User: The target is a bacterial family 3 ABC transporter substrate-binding protein: MLKKLSVIALTSLALATSATSFAKDSLLERINNKGVVTVGTEGTYAPFTYHDESGKLTGYDVEVTRAVAEKLGIKVEFKETNWDSMLAGLKAGRFDLVANQVALTTPERQAIFDKSESYNWSGAVLVAPKDETRIHKVEDVKGLRAAQSLTSNYGELAQKYGAKLVPVDGLAQSIKVIETKRADFTFNDSLAILDYIKKNPKSDLKIFWESDDKVGAGLVVDKGNDEALSKISNAIIELRNEGKLKALGEQFFGRDVSVK

The starting binder is a nanobody: EVQLVESGGGVVQPGGSLRLSCAASGFTFSRYENFWYRQAAGIERELIASILEGGVTYYVDSVKGRFTISRDNSENTMYLQMNSLRAEDTGLYYCATVLSGISQPFSVWGQGTLVTVSS

Predicted structure:
Amino acid sequence: MLKKLSVIALTSLALATSATSFAKDSLLERINNKGVVTVGTEGTYAPFTYHDESGKLTGYDVEVTRAVAEKLGIKVEFKETNWDSMLAGLKAGRFDLVANQVALTTPERQAIFDKSESYNWSGAVLVAPKDETRIHKVEDVKGLRAAQSLTSNYGELAQKYGAKLVPVDGLAQSIKVIETKRADFTFNDSLAILDYIKKNPKSDLKIFWESDDKVGAGLVVDKGNDEALSKISNAIIELRNEGKLKALGEQFFGRDVSVK
Amino acid sequence: EVQLVESGGGVVQPGGSLRLSCAASGFTFSRYENFWYRQAAGIERELIASILEGGVTYYVDSVKGRFTISRDNSENTMYLQMNSLRAEDTGLYYCATVLSGISQPFSVWGQGTLVTVSS
């Protein structure tokens, strides 16, 4: 009477997922493989990048970026970063793109970063009270009082036209000193003014002049990403042609800001 | 009144070293993007190095490994250590800072300091 010993050899196939230590895949490789791309954004700069009342990250730059990601079939992961750390984070590879109203207008930034096709355009505007009667062209500001931030090029623009500077800390203070007649006008960005007017429909302010010199904001990448940037730029061009950028511009600014 | 002032230029033999300084007033270097440029006679200014927030650096290939950009935040001063100098390094050296708003940046430049590498 023999009891059968069945020896079942359990071959435990250890799936050694060898975590080979790879260098991070390139931006182009992650786009081509339909992977995840990381995007630096401020999250505190309405209406471009901010949290809505529900706490959701949104804004013109954010929603354009999401639309680009959908067009490319990729996923995006936003890394909220303050502005002071934004371009350093991009250079260090902490994220792949920046979506934060960056125009790369200075040669210094152009030397170390590249920008996509522009998704919006803006330029300098001259803003004064609706009842202003002295200003018919930009040169008429000579001798008038300009409320300007000393940390922007709009102070330089005001000096170029011979205005007297009234230093202020930003657009809100510029408007206050104009409303209280301590200054006569301000130069500022067209998108900032559109946002202000949309949020303050009872304002008595009017745009008296718009510069022909427009700058385009785009998605910004580190140098050496030309092919990836071409794919991103083509997606932006498609979104513009389909009217998506116009719809987003109307949502956030009350008009299309995607064409020069 | 924002201002940048370079110093430390001079005459040096090939293979020698110099250290340039750039002192900032009216703003804090560590908050902005800071650059060294050079300009040889008859040529446009060229970027050579940058230092960004947190000490993140970039160098053009022609100076990589020979030049070191650094910043002393307590002195509000940026430096360029230049080693293994070559005749083609001769030029006027500028520091620059991009002061910005995100959409409204402008650049501040020093007046430059002359470096001559005599051959």

What is the site like?

Advisor: The target offers a helical stretch from Trp83 to Ala92, another carrying Glu108, Arg109 and Ile112, and a largely polar region from Ser149 to Glu156. All structures and effects on binding here are computed, not measured. The starting nanobody has no reliably predicted placement on the target. Its residues are numbered sequentially, not by an antibody scheme.

User: The first step swaps two binder residues, E53D in CDR2 and V98Y in CDR3. What happens?

Advisor: The pair underperforms the start in silico. One swap shortens an acid and the other adds a bulky ring, but neither design has a dependable pose, so contacts cannot explain the result.

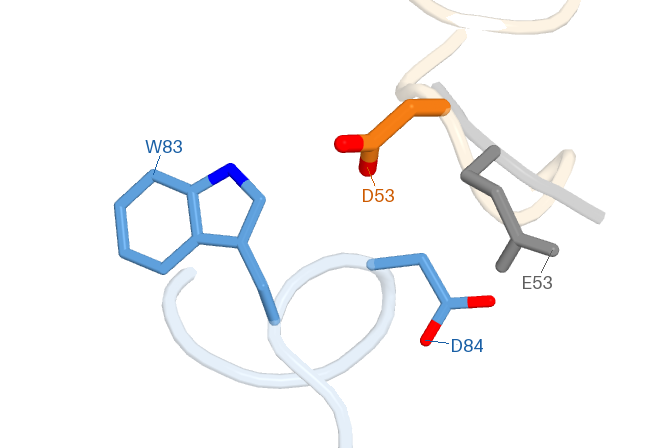
E53D near target Trp83 and Asp84, with the old binder laid onto the new pose, the old side chain gray, the new one orange and target residues blue. Each close-up shows one of several predicted models, with close polar atoms joined by dashes; the description keeps to bonds found in a majority of the models.

User: What about V56W in CDR2 with F106T in CDR3?

Advisor: This also underperforms in silico, leaving the start as the running best. One loop gains an aromatic ring and the other loses one, while the placement stays uncertain.

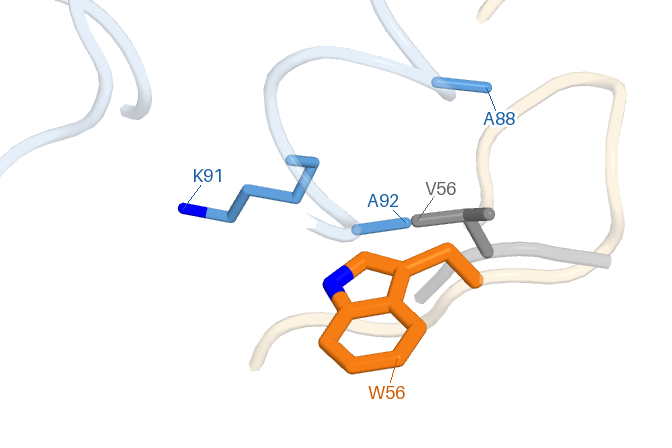
V56W beside target Ala88, Lys91 and Ala92.

User: And E33F in CDR1 with Y58M in CDR2?

Advisor: The start outperforms it in silico. An acid becomes hydrophobic and a ring becomes a flexible chain, but their effects cannot be separated, and no trustworthy pose emerges.

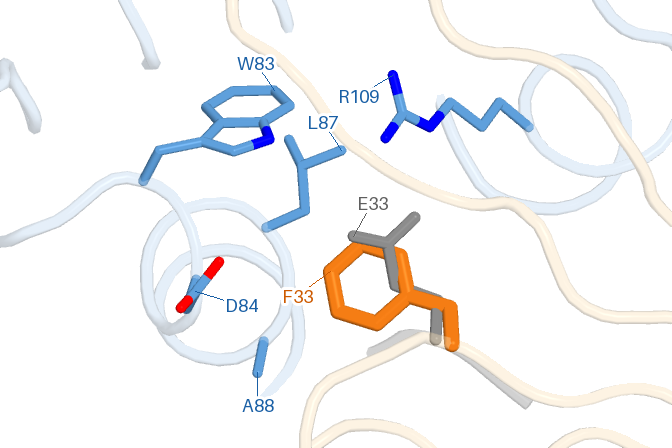
E33F with target Trp83, Leu87 and Arg109.

User: How does A96Y fare alone?

Advisor: It underperforms in silico. Tyrosine needs much more room than alanine at the base of CDR3, though without a settled pose, crowding is only a guess.

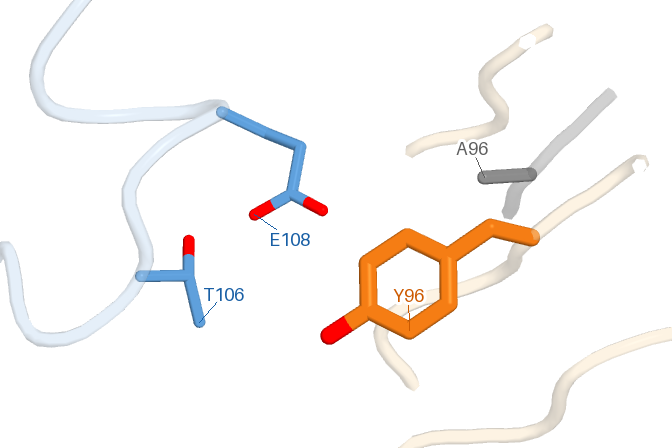
A96Y near target Thr106 and Glu108.

User: What does F35Y do in CDR1?

Advisor: In silico, it underperforms the start. The ring only gains a hydroxyl, and the placement is too uncertain to show why that hurts.

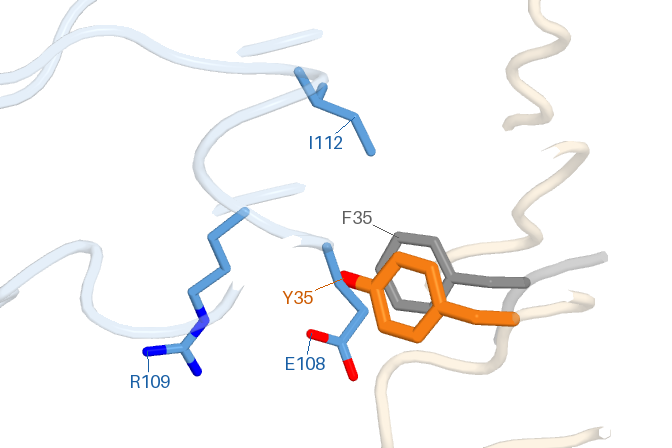
F35Y with target Glu108, Arg109 and Ile112.

User: Suppose R31D in CDR1 accompanies E53D?

Advisor: That combination underperforms in silico, so the start stays. It reverses a charge and shortens an acid, again with no reliable contacts to interpret.

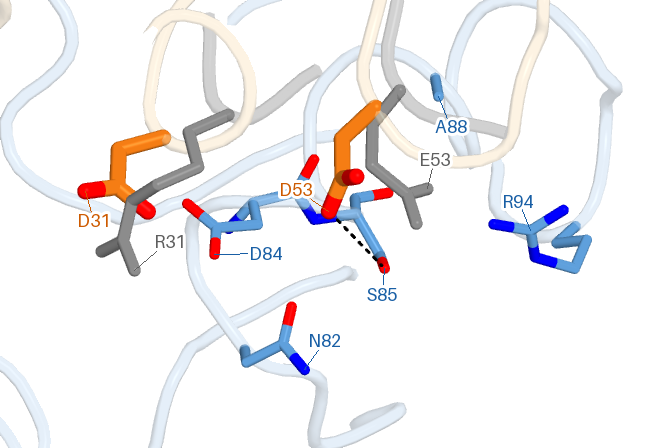
E53D and R31D near target Asp84, Ser85 and Arg94.

User: What about F106Y in CDR3?

Advisor: It outperforms the start in silico by a wide margin and becomes the running best. The binder now has a confident placement, with its Tyr106 against target Thr151, Ser152, Asn153 and Glu156. Only a hydroxyl is added, suggesting that this polar patch suits a ring able to hydrogen bond.

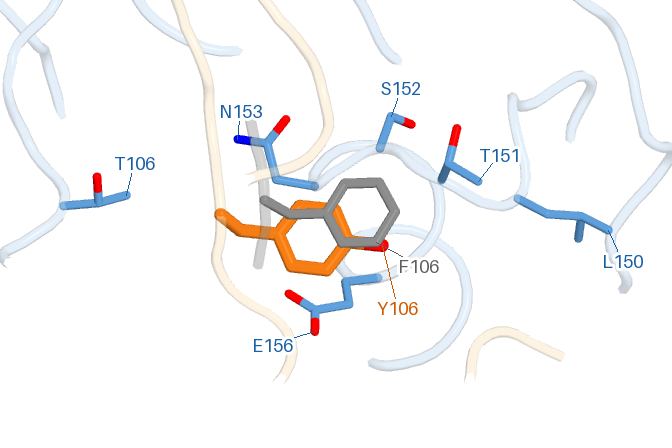
F106Y beside target Thr151, Ser152, Asn153 and Glu156.

User: From there, how do S103G and Y106L, both in CDR3, compare?

Advisor: They underperform heavily in silico and are dropped. Beforehand, binder Ser103 only grazes the target while Tyr106 lies along the polar patch; afterwards, the pose is uncertain. Leucine lacks both ring and hydroxyl, making it the likelier cause, though this step does not isolate it.

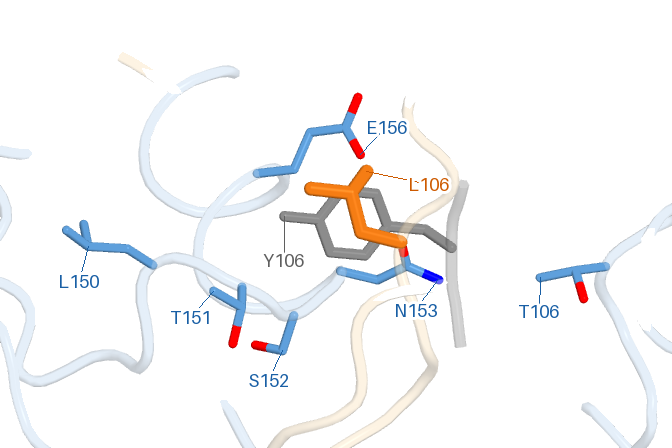
Y106L with target Thr151, Ser152, Asn153 and Glu156.

User: And E53L by itself?

Advisor: The running best far outperforms it in silico. Binder Glu53 rests against target Asp84 and Ser85 and hydrogen bonds to the serine, whereas the leucine variant has no dependable placement. Losing that bond and putting a greasy group beside polar residues may explain the drop.

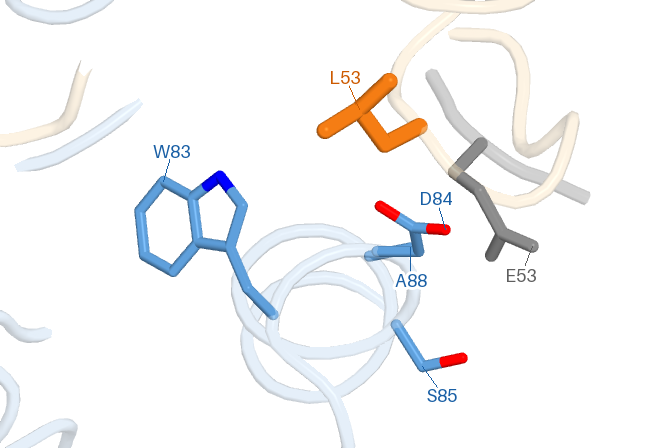
E53L near target Asp84 and Ser85.

User: What comes of S100A in CDR3?

Advisor: It probably underperforms in silico, so serine stays. Binder Ser100 touches target Ser152, while alanine has no consistent partner. Binder Ile102 also shifts from target Tyr45, Trp83 and Gln101 to Ser149 and Ser152, and binder Leu47 meets target Ala111. A polar side chain at position 100 may help position the loop.

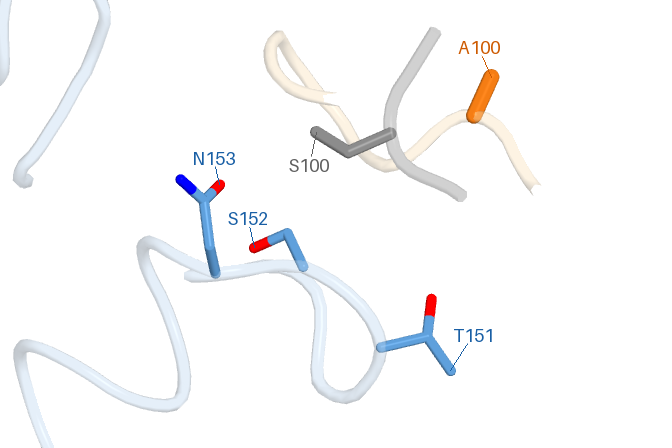
S100A beside target Thr151, Ser152 and Asn153.

User: How about R31T in CDR1 with L52Y in CDR2?

Advisor: This pair underperforms sharply in silico and is not kept. In the running best, binder Arg31 forms a salt bridge with target Asp84, and binder Leu52 nestles against target Ala88, Lys91 and Ile112. The variant cannot be placed reliably. The lost charge pair, a hydroxyl in largely nonpolar surroundings, or both could be responsible.

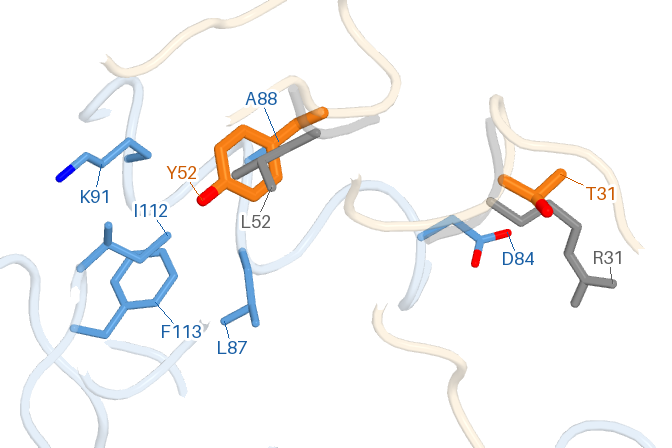
L52Y and R31T with target Asp84, Ala88, Lys91 and Ile112.

User: What happens with L52F and S103G?

Advisor: Together they outperform the running best in silico, and both carry forward. Binder Phe52 keeps leucine's partners and adds target Leu87 and Phe113, plausibly filling the hydrophobic space more completely.

Binder position 103 trades faint contact with target Gln101, Ala103, Asp189 and Val215 for equally faint contact with Asn153 and Tyr154. Binder Gln104 moves from target Tyr154 to Val215, and binder Ile102 leaves target Trp83 and Gln101. Because CDR3 also rearranges, neither swap earns sole credit.

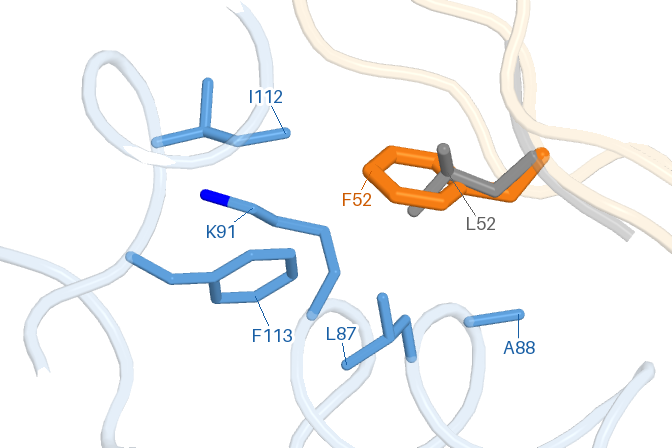
L52F among target Leu87, Ala88, Lys91, Ile112 and Phe113.

User: And S100E with I102T in CDR3?

Advisor: This step outperforms in silico and gives the new running best. Going into it, binder Ser100 hydrogen bonds to target Trp83 and Arg109. Glutamate still touches and hydrogen bonds to Trp83, forms a salt bridge with Arg109, and makes a backbone hydrogen bond to target Thr151 in place of one to Trp83.

Binder Thr102 keeps isoleucine's contact with target Gly170 but loses Ser149 and a backbone hydrogen bond to Ser152. The new charge pair may outweigh those losses, although the swaps are not tested separately.

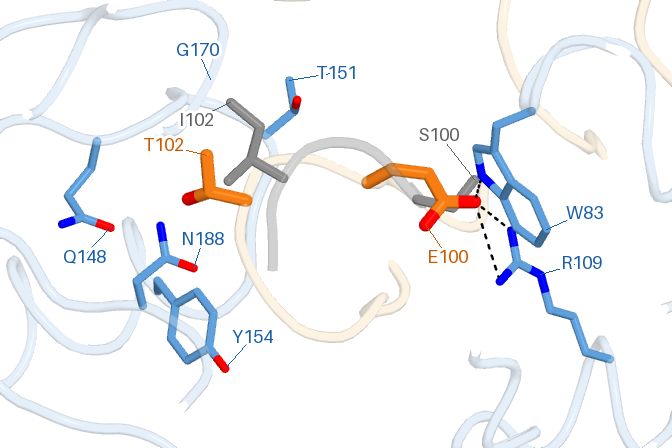
I102T and S100E with target Trp83, Arg109, Thr151 and Gly170.

User: What about E33V in CDR1 with T102I?

Advisor: In silico it underperforms by a large margin, and the running best stands. Binder Glu33 forms a salt bridge with target Arg109, whereas valine leans on target Leu87. The restored binder Ile102 meets target Tyr154 and Asn188 instead of Gly170. Since earlier running bests tolerate isoleucine, the lost salt bridge seems the likelier cause.

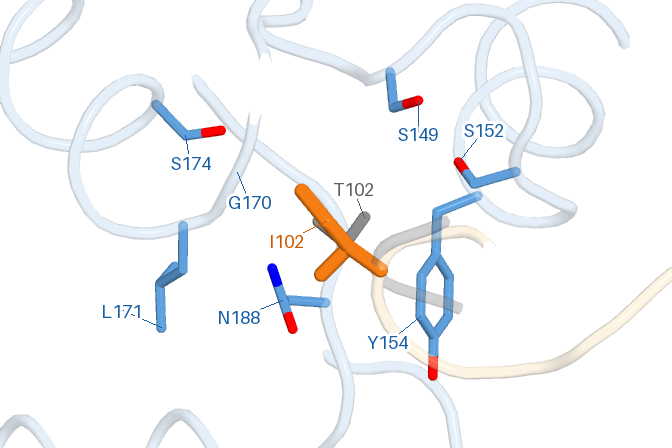
T102I near target Tyr154, Gly170 and Asn188.

User: Which design is best overall?

Advisor: The one carrying L52F, S100E, I102T, S103G and F106Y, which far outperforms the start in silico and has a confidently predicted interface: EVQLVESGGGVVQPGGSLRLSCAASGFTFSRYENFWYRQAAGIERELIASIFEGGVTYYVDSVKGRFTISRDNSENTMYLQMNSLRAEDTGLYYCATVLEGTGQPYSVWGQGTLVTVSS

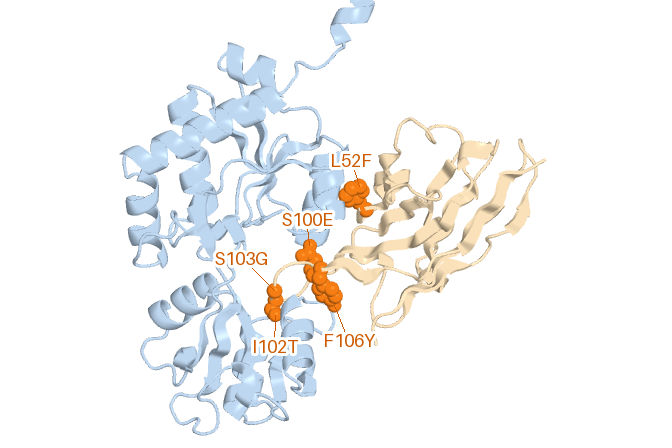
The final complex, with the target pale blue, the binder pale orange and side chains that differ from the start as orange spheres.

User: What does this target want from a binder?

Advisor: The predictions most clearly favor tyrosine at binder position 106, which in the final model hydrogen bonds to the backbone of target Leu150 and Thr151. They also favor binder Glu53, bonded to target Ser85, and Phe35, against target Glu108 and Ile112.

Paired swaps give more tentative support to a nonpolar ring at binder position 52 and to matched charges: binder Arg31 facing target Asp84, and binder Glu33 and Glu100 facing target Arg109. Binder Thr102 and Gly103 fit, but their own contributions are unresolved.

For predicted binding, avoid leucine at binder position 53, tyrosine at 35 or 96, and probably alanine at 100. Be wary of any swap that removes the hydroxyl at 106 or breaks those salt bridges.